A nanobody against Limosilactobacillus flavodoxin

The starting design is a nanobody that rests all three CDR loops on a mostly loop-built face of flavodoxin from Limosilactobacillus. All structures and binding outcomes here are computational estimates, and none has been measured.

Target sequence: MNTLILYDTLYGHNFELGNFIHQTLLPSAIFLSFKEALQVKLDSINLLILCPCTYGEGQLTAPEEKFYNYLCQFSVPRLVYYIAGVGDKNFGPAKFANAVNTFDHQLRQHGASPLASSLKIDYEDLPAAQQTVTDEITNFLRKGRDSNH

Starting nanobody: QVQLQESGGGLVAAGGSLRLSCAASGNISNIIIVGWYRQAPGKERELVASITSEGIAAYADSVKGRFTISRDNAKNTVYLAMASLKPEDTAVYYCAAADRDARYGSPSRPKGYNYWGQGTQVTVSS

Predicted structure:
């Protein structure tokens, strides 16, 4: 299983989430910022985990937009993905963690399959969200082991 | 370690314009975001606009389309251009900044900022 975990962050919340996933659940994964993402050949990746930052009026950050545009070049029918992004509910529902929606839509358009529904997390709820993320990822990994028996 | 100095406040008629300046000095290389907050009498401070060190701006709904935040890196200064001013915009305006030590905050809340200016009064007459 070749796994890539990507984050972008302003206040460190999405780094904390991505690092938790990496250290606790997927220690063999490549863990990089979105700024570094184009260093990895996407066709070598089986599982893509995104912890995107949302800022401004609900937009992607510049590194996230570069990766978004990079994805537009590919069909990825064998890729599995999960998106869990930390945002701030005080910006309102239209803007809250909207990068999660943007990447979810794009990955589905290019043929990828989600391992679970994408998760928008308010920054104050990050500890509880770690348990949800753990449950979704471990359930996916368990199903893969059961299929190989 | 970071000092913020606001300027440009004053009295202006409704429909008028002002430009606020926030000059930063000291150990400024680690600043990740600068925000403008305002506080009217008897109210809590509220975010007006913010801009990241990479230039990404956000605005409160009440000022969107009328206010513009921008930065001049050569002068280490962030500006708030205010147009179509209304009496409801009357407040003390505060510049605020966060560095990497503000990790557990968010741009929408005052506790997400670890440096504050002294404030500049904006008064919009009817």
């Amino acid at each position: 299983m070749n796994t890539l975990i990507l984050y972008d962050t302003l206040y460190g919340h999405n780094f904390e989430l991505g690092n938790f996933i990496h250290q606790t659940l997927l220690p063999s994964a490549i863990f990089l910022s979105f700024k570094e993402a184009l260093q990895v050949k996407l066709d070598s990746i089986n599982l893509l985990i995104l912890c995107p930052c949302t800022y401004g009026e609900g937009q992607l950050t510049a590194p996230e937009e570069k990766f978004y545009n990079y994805l537009c070049q590919f069909s990825v029918p064998r890729l599995v993905y999960y998106i869990a992004g930390v945002g701030d509910k005080n910006f309102g529902p239209a803007k809250f963690a909207n990068a999660v929606n943007t990447f979810d839509h794009q990955l589905r358009q290019h043929g990828a399959s989600p391992l679970a529904s994408s998760l928008k997390i308010d920054y104050e709820d990050l500890p509880a969200a770690q348990q949800t993320v753990t449950d979704e990822i471990t359930n996916f990994l368990r199903k893969g082991r059961d299929s190989n028996h | 370690q970071v000092q913020l100095q606001e300027s440009g406040g004053g009295l202006v008629a409704a429909g008028g314009s002002l430009r606020l300046s926030c000059a930063a000095s000291g150990n400024i290389s680690n600043i990740i975001i600068v925000g403008w907050y305002r506080q009217a009498p008897g109210k809590e401070r509220e975010l007006v606009a913010s801009i990241t060190s990479e230039g990404i701006a956000a605005y409160a709904d009440s000022v969107k389309g009328r206010f513009t935040i921008s930065r001049d890196n050569a002068k280490n200064t962030v500006y708030l251009a205010m147009a179509s001013l209304k009496p409801e915009d009357t407040a003390v305006y505060y510049c605020a900044a966060a560095d990497r030590d503000a990790r557990y905050g968010s741009p929408s809340r005052p506790k997400g900022y670890n440096y504050w200016g002294q404030g500049t009064q904006v008064t919009v007459s009817s």

Numbering runs sequentially along each chain, without an antibody scheme. The binder's CDR1 and CDR2 cover target Leu10, Tyr11 and Tyr55, while CDR3 reaches from Tyr11 to Asp88, Asn90 and Phe91. Every replacement is in the binder, and each mutant is compared with the parent sequence, the best design so far.

1. Do alanine in place of Gly105 and tryptophan in place of Gly112 undermine what the parent sequence does well? Yes, predicted binding weakens, and the pair is dropped. These CDR3 glycines make backbone hydrogen bonds to target His13 and Tyr11, respectively, whereas the mutant cannot be placed reliably. Added side chains may crowd the loop or restrict its shape, though either replacement could be responsible.

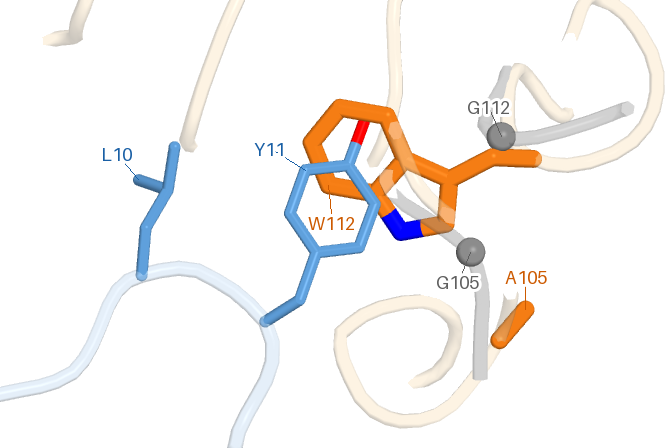
Ala105 and Trp112, overlaid on the parent's pose near target Leu10 and Tyr11, with old side chains gray, new ones orange and target residues blue. These views use one predicted model apiece and draw its polar contacts as dashes; the text goes by what most predictions agree on, which may be fewer bonds.

2. Threonine in place of Ile33 would impair recognition of the target: true? True, according to the prediction, so isoleucine stays. In CDR1 it lies against target Tyr11 and Tyr55, and with threonine the binder's position becomes uncertain. A smaller, more polar side chain probably covers these rings poorly.

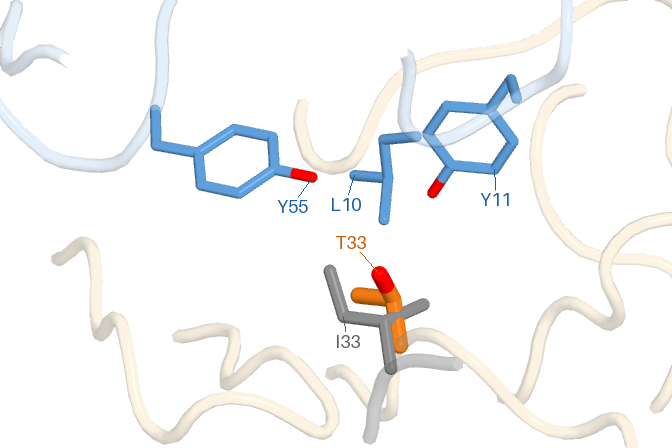
Threonine in place of Ile33, with target Leu10, Tyr11 and Tyr55.

3. With leucine in place of Ile56 and serine in place of Ala58, how well does the binder bind? Probably better than before, by prediction, and both enter the parent sequence. In CDR2, Leu56 keeps isoleucine's contact with target Tyr55 but leaves Thr61, while Ser58 adds Tyr55 to alanine's contact with Gly56. A closer fit around Tyr55 may outweigh the accompanying loss of binder Asp61's salt bridge to target Lys95. Neither replacement can be credited alone.

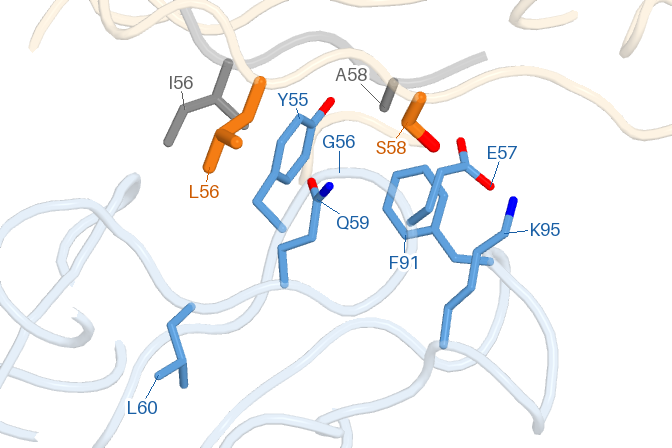
Leu56 and Ser58, with target residues including Tyr55, Gly56 and Gln59.

4. Does histidine in place of Arg109 undermine the parent sequence? No, it keeps pace in predicted binding, and arginine is retained. This CDR3 arginine forms a salt bridge with target Glu124, whereas histidine only grazes Tyr123. The bridge seems dispensable, as charge pairs exposed to water often are.

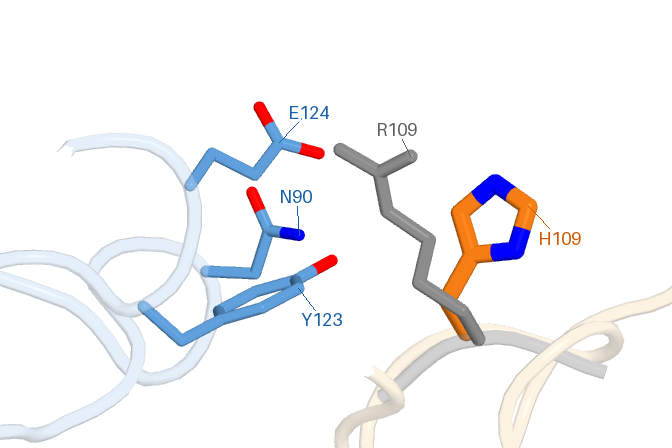
Histidine in place of Arg109, with target Asn90, Tyr123 and Glu124.

5. Is it true that tryptophan in place of Ser106, with tyrosine in place of Arg109, would impair recognition? Yes, predicted recognition falls sharply, and both are discarded. Binder Ser106 hydrogen-bonds to target Asp88 and rests against Tyr123, but the mutant has no dependable binding position. Since Arg109's salt bridge appears expendable, suspicion falls on tryptophan's bulk, although the tyrosine is not cleared.

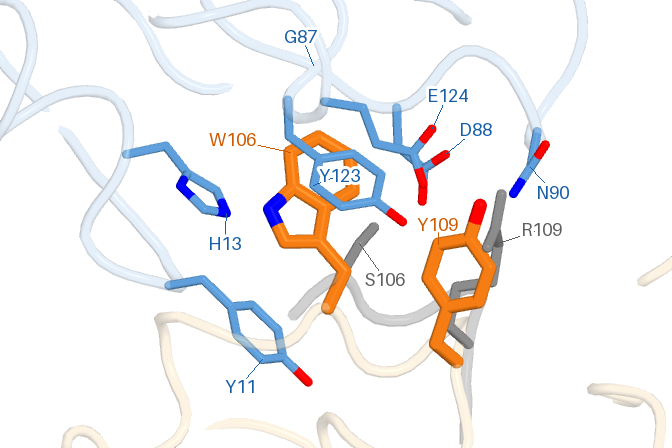
Trp106 and Tyr109, overlaid on the parent's pose near target Asp88, Tyr123 and Glu124.

6. After leucine in place of Glu54, how does binding compare? It is expected to be weaker, so glutamate stays. This CDR2 glutamate only brushes target Thr61, Ala62 and Pro63, and leucine keeps no consistent contact. Such faint contacts hardly explain the loss, though a polar group may suit this edge of the interface.

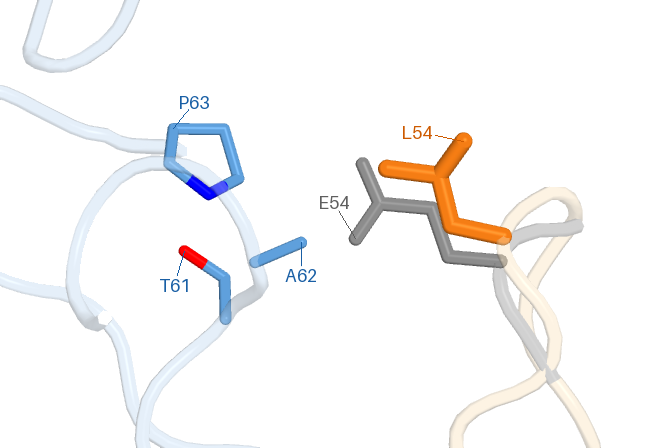
Leucine in place of Glu54, with target Thr61, Ala62 and Pro63.

7. Does glycine in place of Tyr104 undermine what the parent sequence already achieves? No, it builds on it in the prediction and is carried forward. The CDR3 tyrosine skims target His13 and Tyr123, and glycine skims these and Tyr11. The contacts reveal little, but removing the ring may let the backbone settle nearer the target.

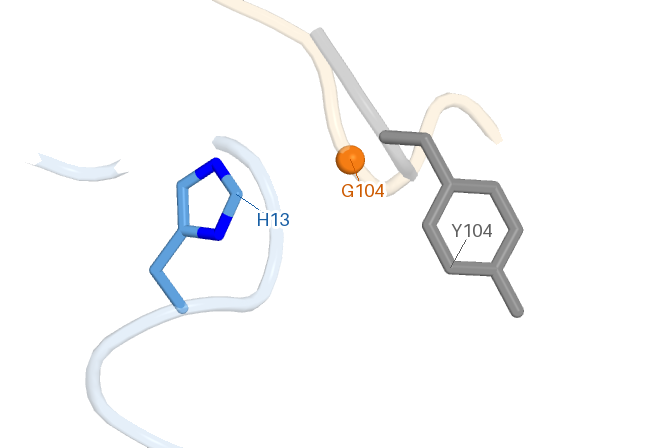
Glycine in place of Tyr104, with target His13.

8. Would isoleucine in place of Thr52 impair recognition? No, predicted recognition stays steady, and the parent sequence keeps threonine. Both side chains sit against target Leu10 and Tyr55, and binder Glu54 gains a contact with target Ala62. Both residues branch close to the backbone, which may let them fill this CDR2 site similarly.

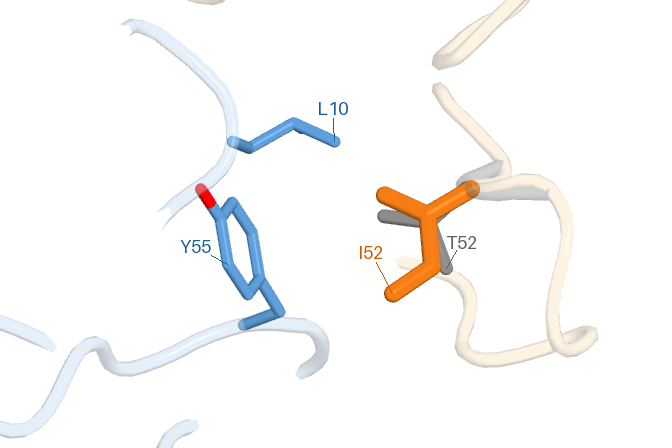
Isoleucine in place of Thr52, with target Leu10 and Tyr55.

9. Given glutamate in place of Arg100, how well does the binder bind? Probably better than before, the model suggests, and glutamate joins the parent sequence. Neither residue at this CDR3 position makes lasting contact with the target, so contacts do not explain the gain. The charge reversal might alter the loop's shape or longer-range electrostatics.

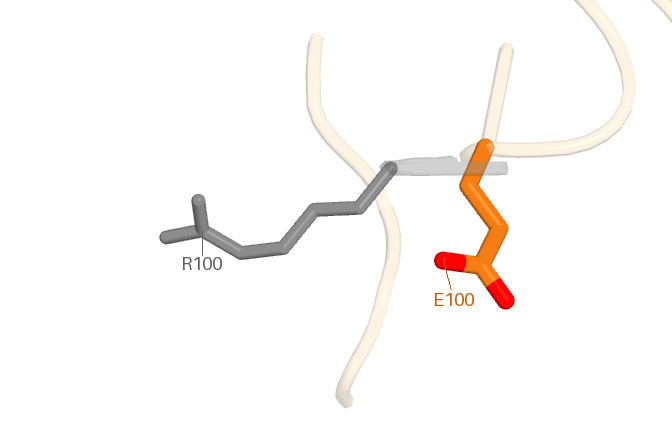
Glutamate in place of Arg100, with no target residue close enough to draw.

10. Do tyrosine in place of Glu54 and alanine in place of Ser108 undermine the parent sequence? Yes, computed binding declines, and neither is kept. Binder Glu54 by now hydrogen-bonds to the backbone of target Ala62, whereas tyrosine merely brushes Thr61. In CDR3, Ala108 still meets target Phe91 but lacks serine's hydroxyl, which bonds to Asp88 and Asn90. Lost hydrogen bonds at either site could account for the decline.

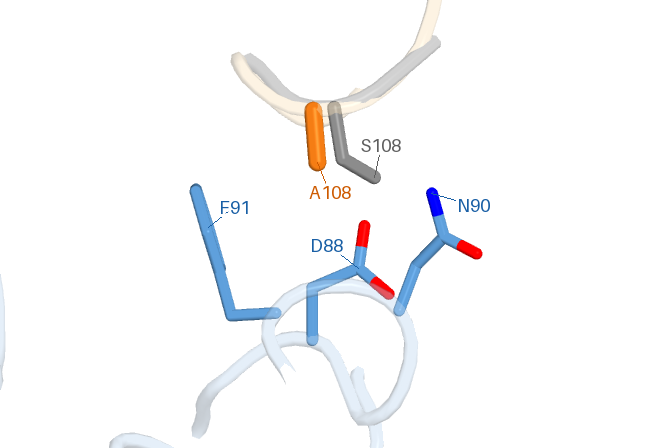
Alanine in place of Ser108, with target Asp88, Asn90 and Phe91.

11. Phenylalanine in place of Tyr59, with aspartate in place of Ser106, would impair recognition: true? True, and the predicted loss is large, so the parent sequence stands. Binder Tyr59, in CDR2, uses its backbone to hydrogen-bond to target Glu57 and Lys95, while Ser106 bonds to Asp88. The mutant's placement is unreliable. Aspartate beside target Asp88 would bring like charges together, a plausible cause that this pair cannot isolate.

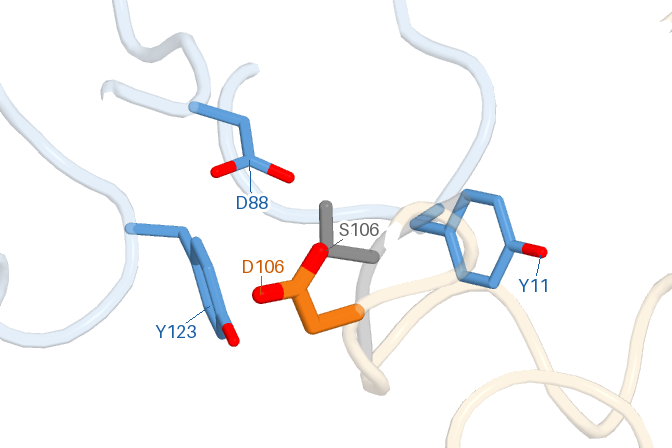
Aspartate in place of Ser106, overlaid on the parent's pose near target Tyr11, Asp88 and Tyr123.

12. With threonine in place of Ser108, how well does the binder bind? Probably about as well as before, by prediction, and serine remains. Threonine keeps the hydrogen bond to target Asp88 and the contacts with Asn90 and Phe91. It loses the bond to Asn90 but fits closer against Asp88, perhaps an even trade.

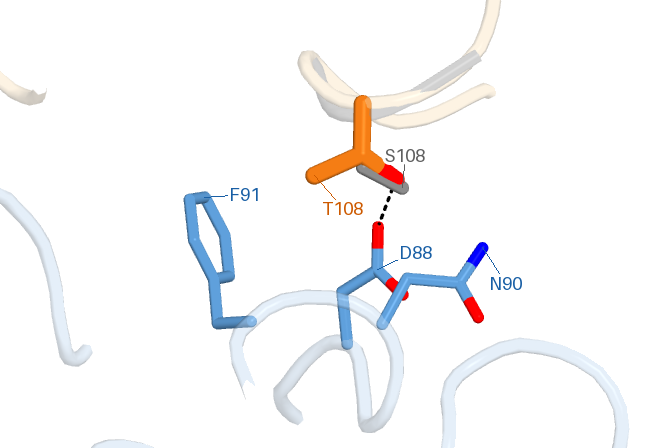
Threonine in place of Ser108, with target Asp88, Asn90 and Phe91.

13. Do aspartate in place of Ser58 and isoleucine in place of Arg103 undermine the parent sequence? Yes, modelled binding weakens, and both are set aside. Asp58 gains contact with target Phe91 and a salt bridge to Lys95, but loses serine's hydrogen bond to the Gly56 backbone and sits near negatively charged Glu57. In CDR3, Ile103 presses against target Tyr11, which arginine only grazes. Repulsion and the lost bond may outweigh these gains, though the isoleucine could also contribute.

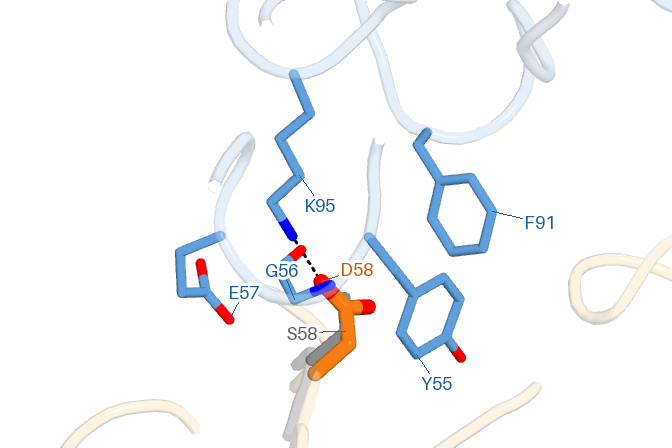
Aspartate in place of Ser58, with target residues including Gly56, Glu57 and Lys95.

14. Would isoleucine in place of Thr52, together with threonine in place of Ser108, impair recognition? No, predicted recognition improves, and both are carried forward. Ile52 still lies against target Leu10 and Tyr55, while Thr108 now hydrogen-bonds to both Asp88 and Asn90 and nestles against them and Phe91. Binder Glu54 gains contacts with target Thr61 and Ala62, as does Leu56 with Gln59. Each replacement makes little difference alone, so small gains in fit may be adding up.

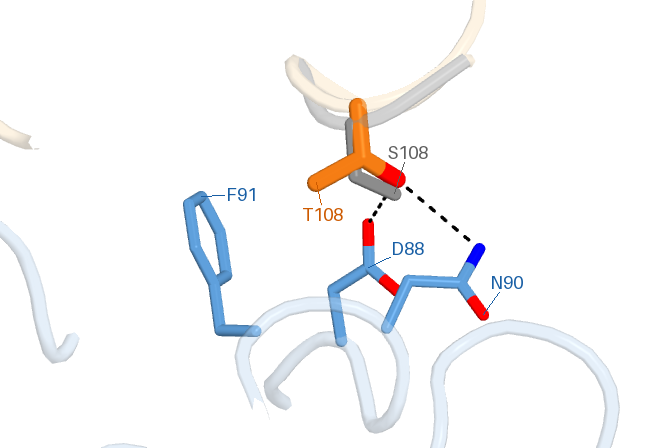
Threonine in place of Ser108, with target Asp88, Asn90 and Phe91.

15. After phenylalanine in place of Ser29, how does binding compare? It is expected to be about the same, and serine stays. Neither side chain at this CDR1 position engages the target consistently, so the added ring probably has nothing to grip.

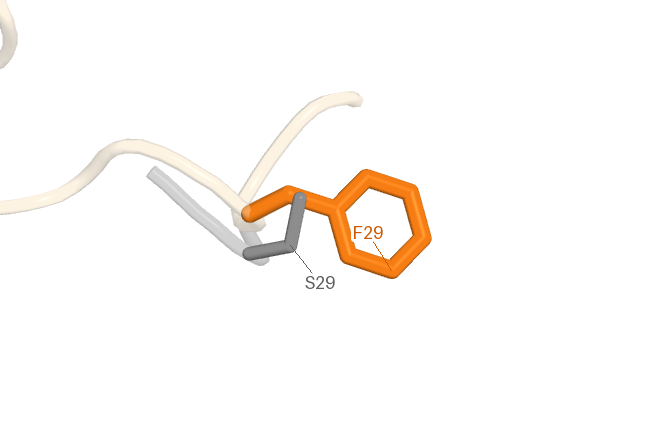
Phenylalanine in place of Ser29, with no target residue close enough to draw.

16. Do isoleucine in place of Leu56 and serine in place of Thr108 undermine the parent sequence? Yes, predicted binding drops, so leucine and threonine remain. Ile56 still meets target Tyr55 but trades Gln59 for Thr61. Ser108 keeps its hydrogen bonds to target Asp88 and Asn90, yet fits snugly only against Phe91. Side-chain shape therefore seems to matter, though the two effects cannot be separated.

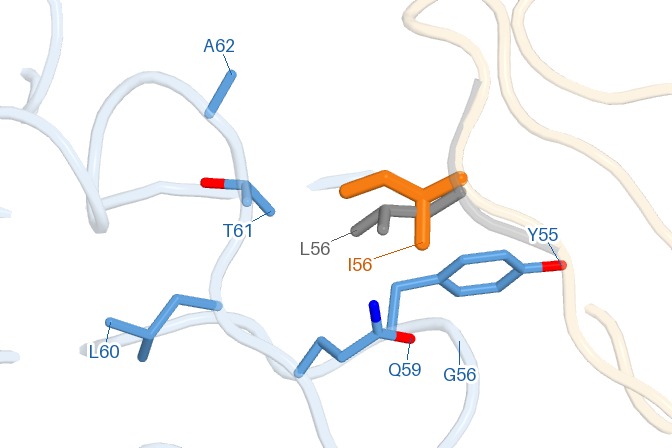
Isoleucine in place of Leu56, with target residues including Tyr55, Gln59 and Thr61.

17. Phenylalanine in place of Tyr59 would impair recognition: true? Not true, as computed recognition holds steady, and the parent sequence is unchanged. The hydrogen bonds to target Glu57 and Lys95 come from the binder's backbone and survive removal of the hydroxyl. This points to Asp106 as the likelier problem in mutant 11, although that mutant has a different parent.

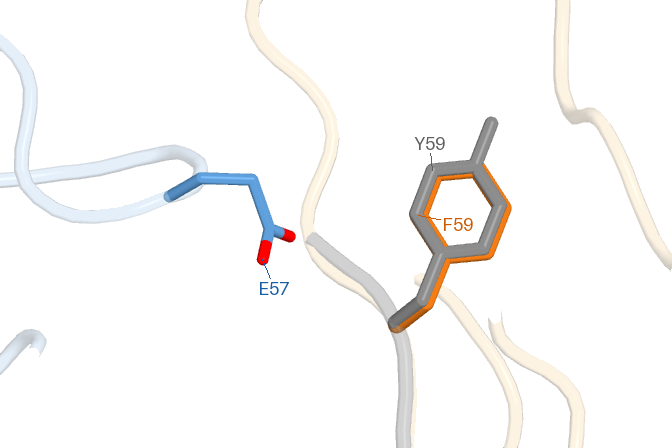
Phenylalanine in place of Tyr59, with target Glu57.

The best design overall is mutant 14, predicted to bind far better than the start, with a confidently modelled interface. It carries Ile52, Leu56, Ser58, Glu100, Gly104 and Thr108.

Final nanobody: QVQLQESGGGLVAAGGSLRLSCAASGNISNIIIVGWYRQAPGKERELVASIISEGLASYADSVKGRFTISRDNAKNTVYLAMASLKPEDTAVYYCAAADEDARGGSPTRPKGYNYWGQGTQVTVSS

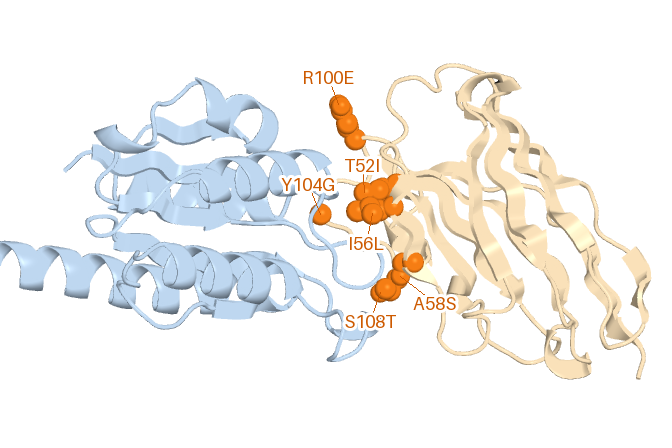
The final complex, with the target pale blue, the binder pale orange and side chains that differ from the start as orange spheres.

The predictions favor a binder that covers target Leu10, Tyr11 and Tyr55 with nonpolar side chains, here Ile32, Ile33, Ile52, Leu56 and Pro107. They also favor small hydroxyl-bearing residues at the polar sites: Ser58 for the target's Gly56 backbone, Ser106 for Asp88, and Thr108 for Asp88 and Asn90. Binder Gly104, Gly105 and Gly112 offer backbone hydrogen bonds to target Tyr11 and His13. Glutamate is preferred at binder position 54, beside target Ala62, and at 100 for reasons the contacts leave open, while positions 29, 59 and 109 tolerate some change.

The predictions argue against threonine at binder position 33 and leucine at 54. Less certainly, because the evidence comes from paired replacements, they discourage bulk at 105, 106 or 112, losing the hydroxyl at 108, and placing acidic side chains next to target Glu57 or Asp88.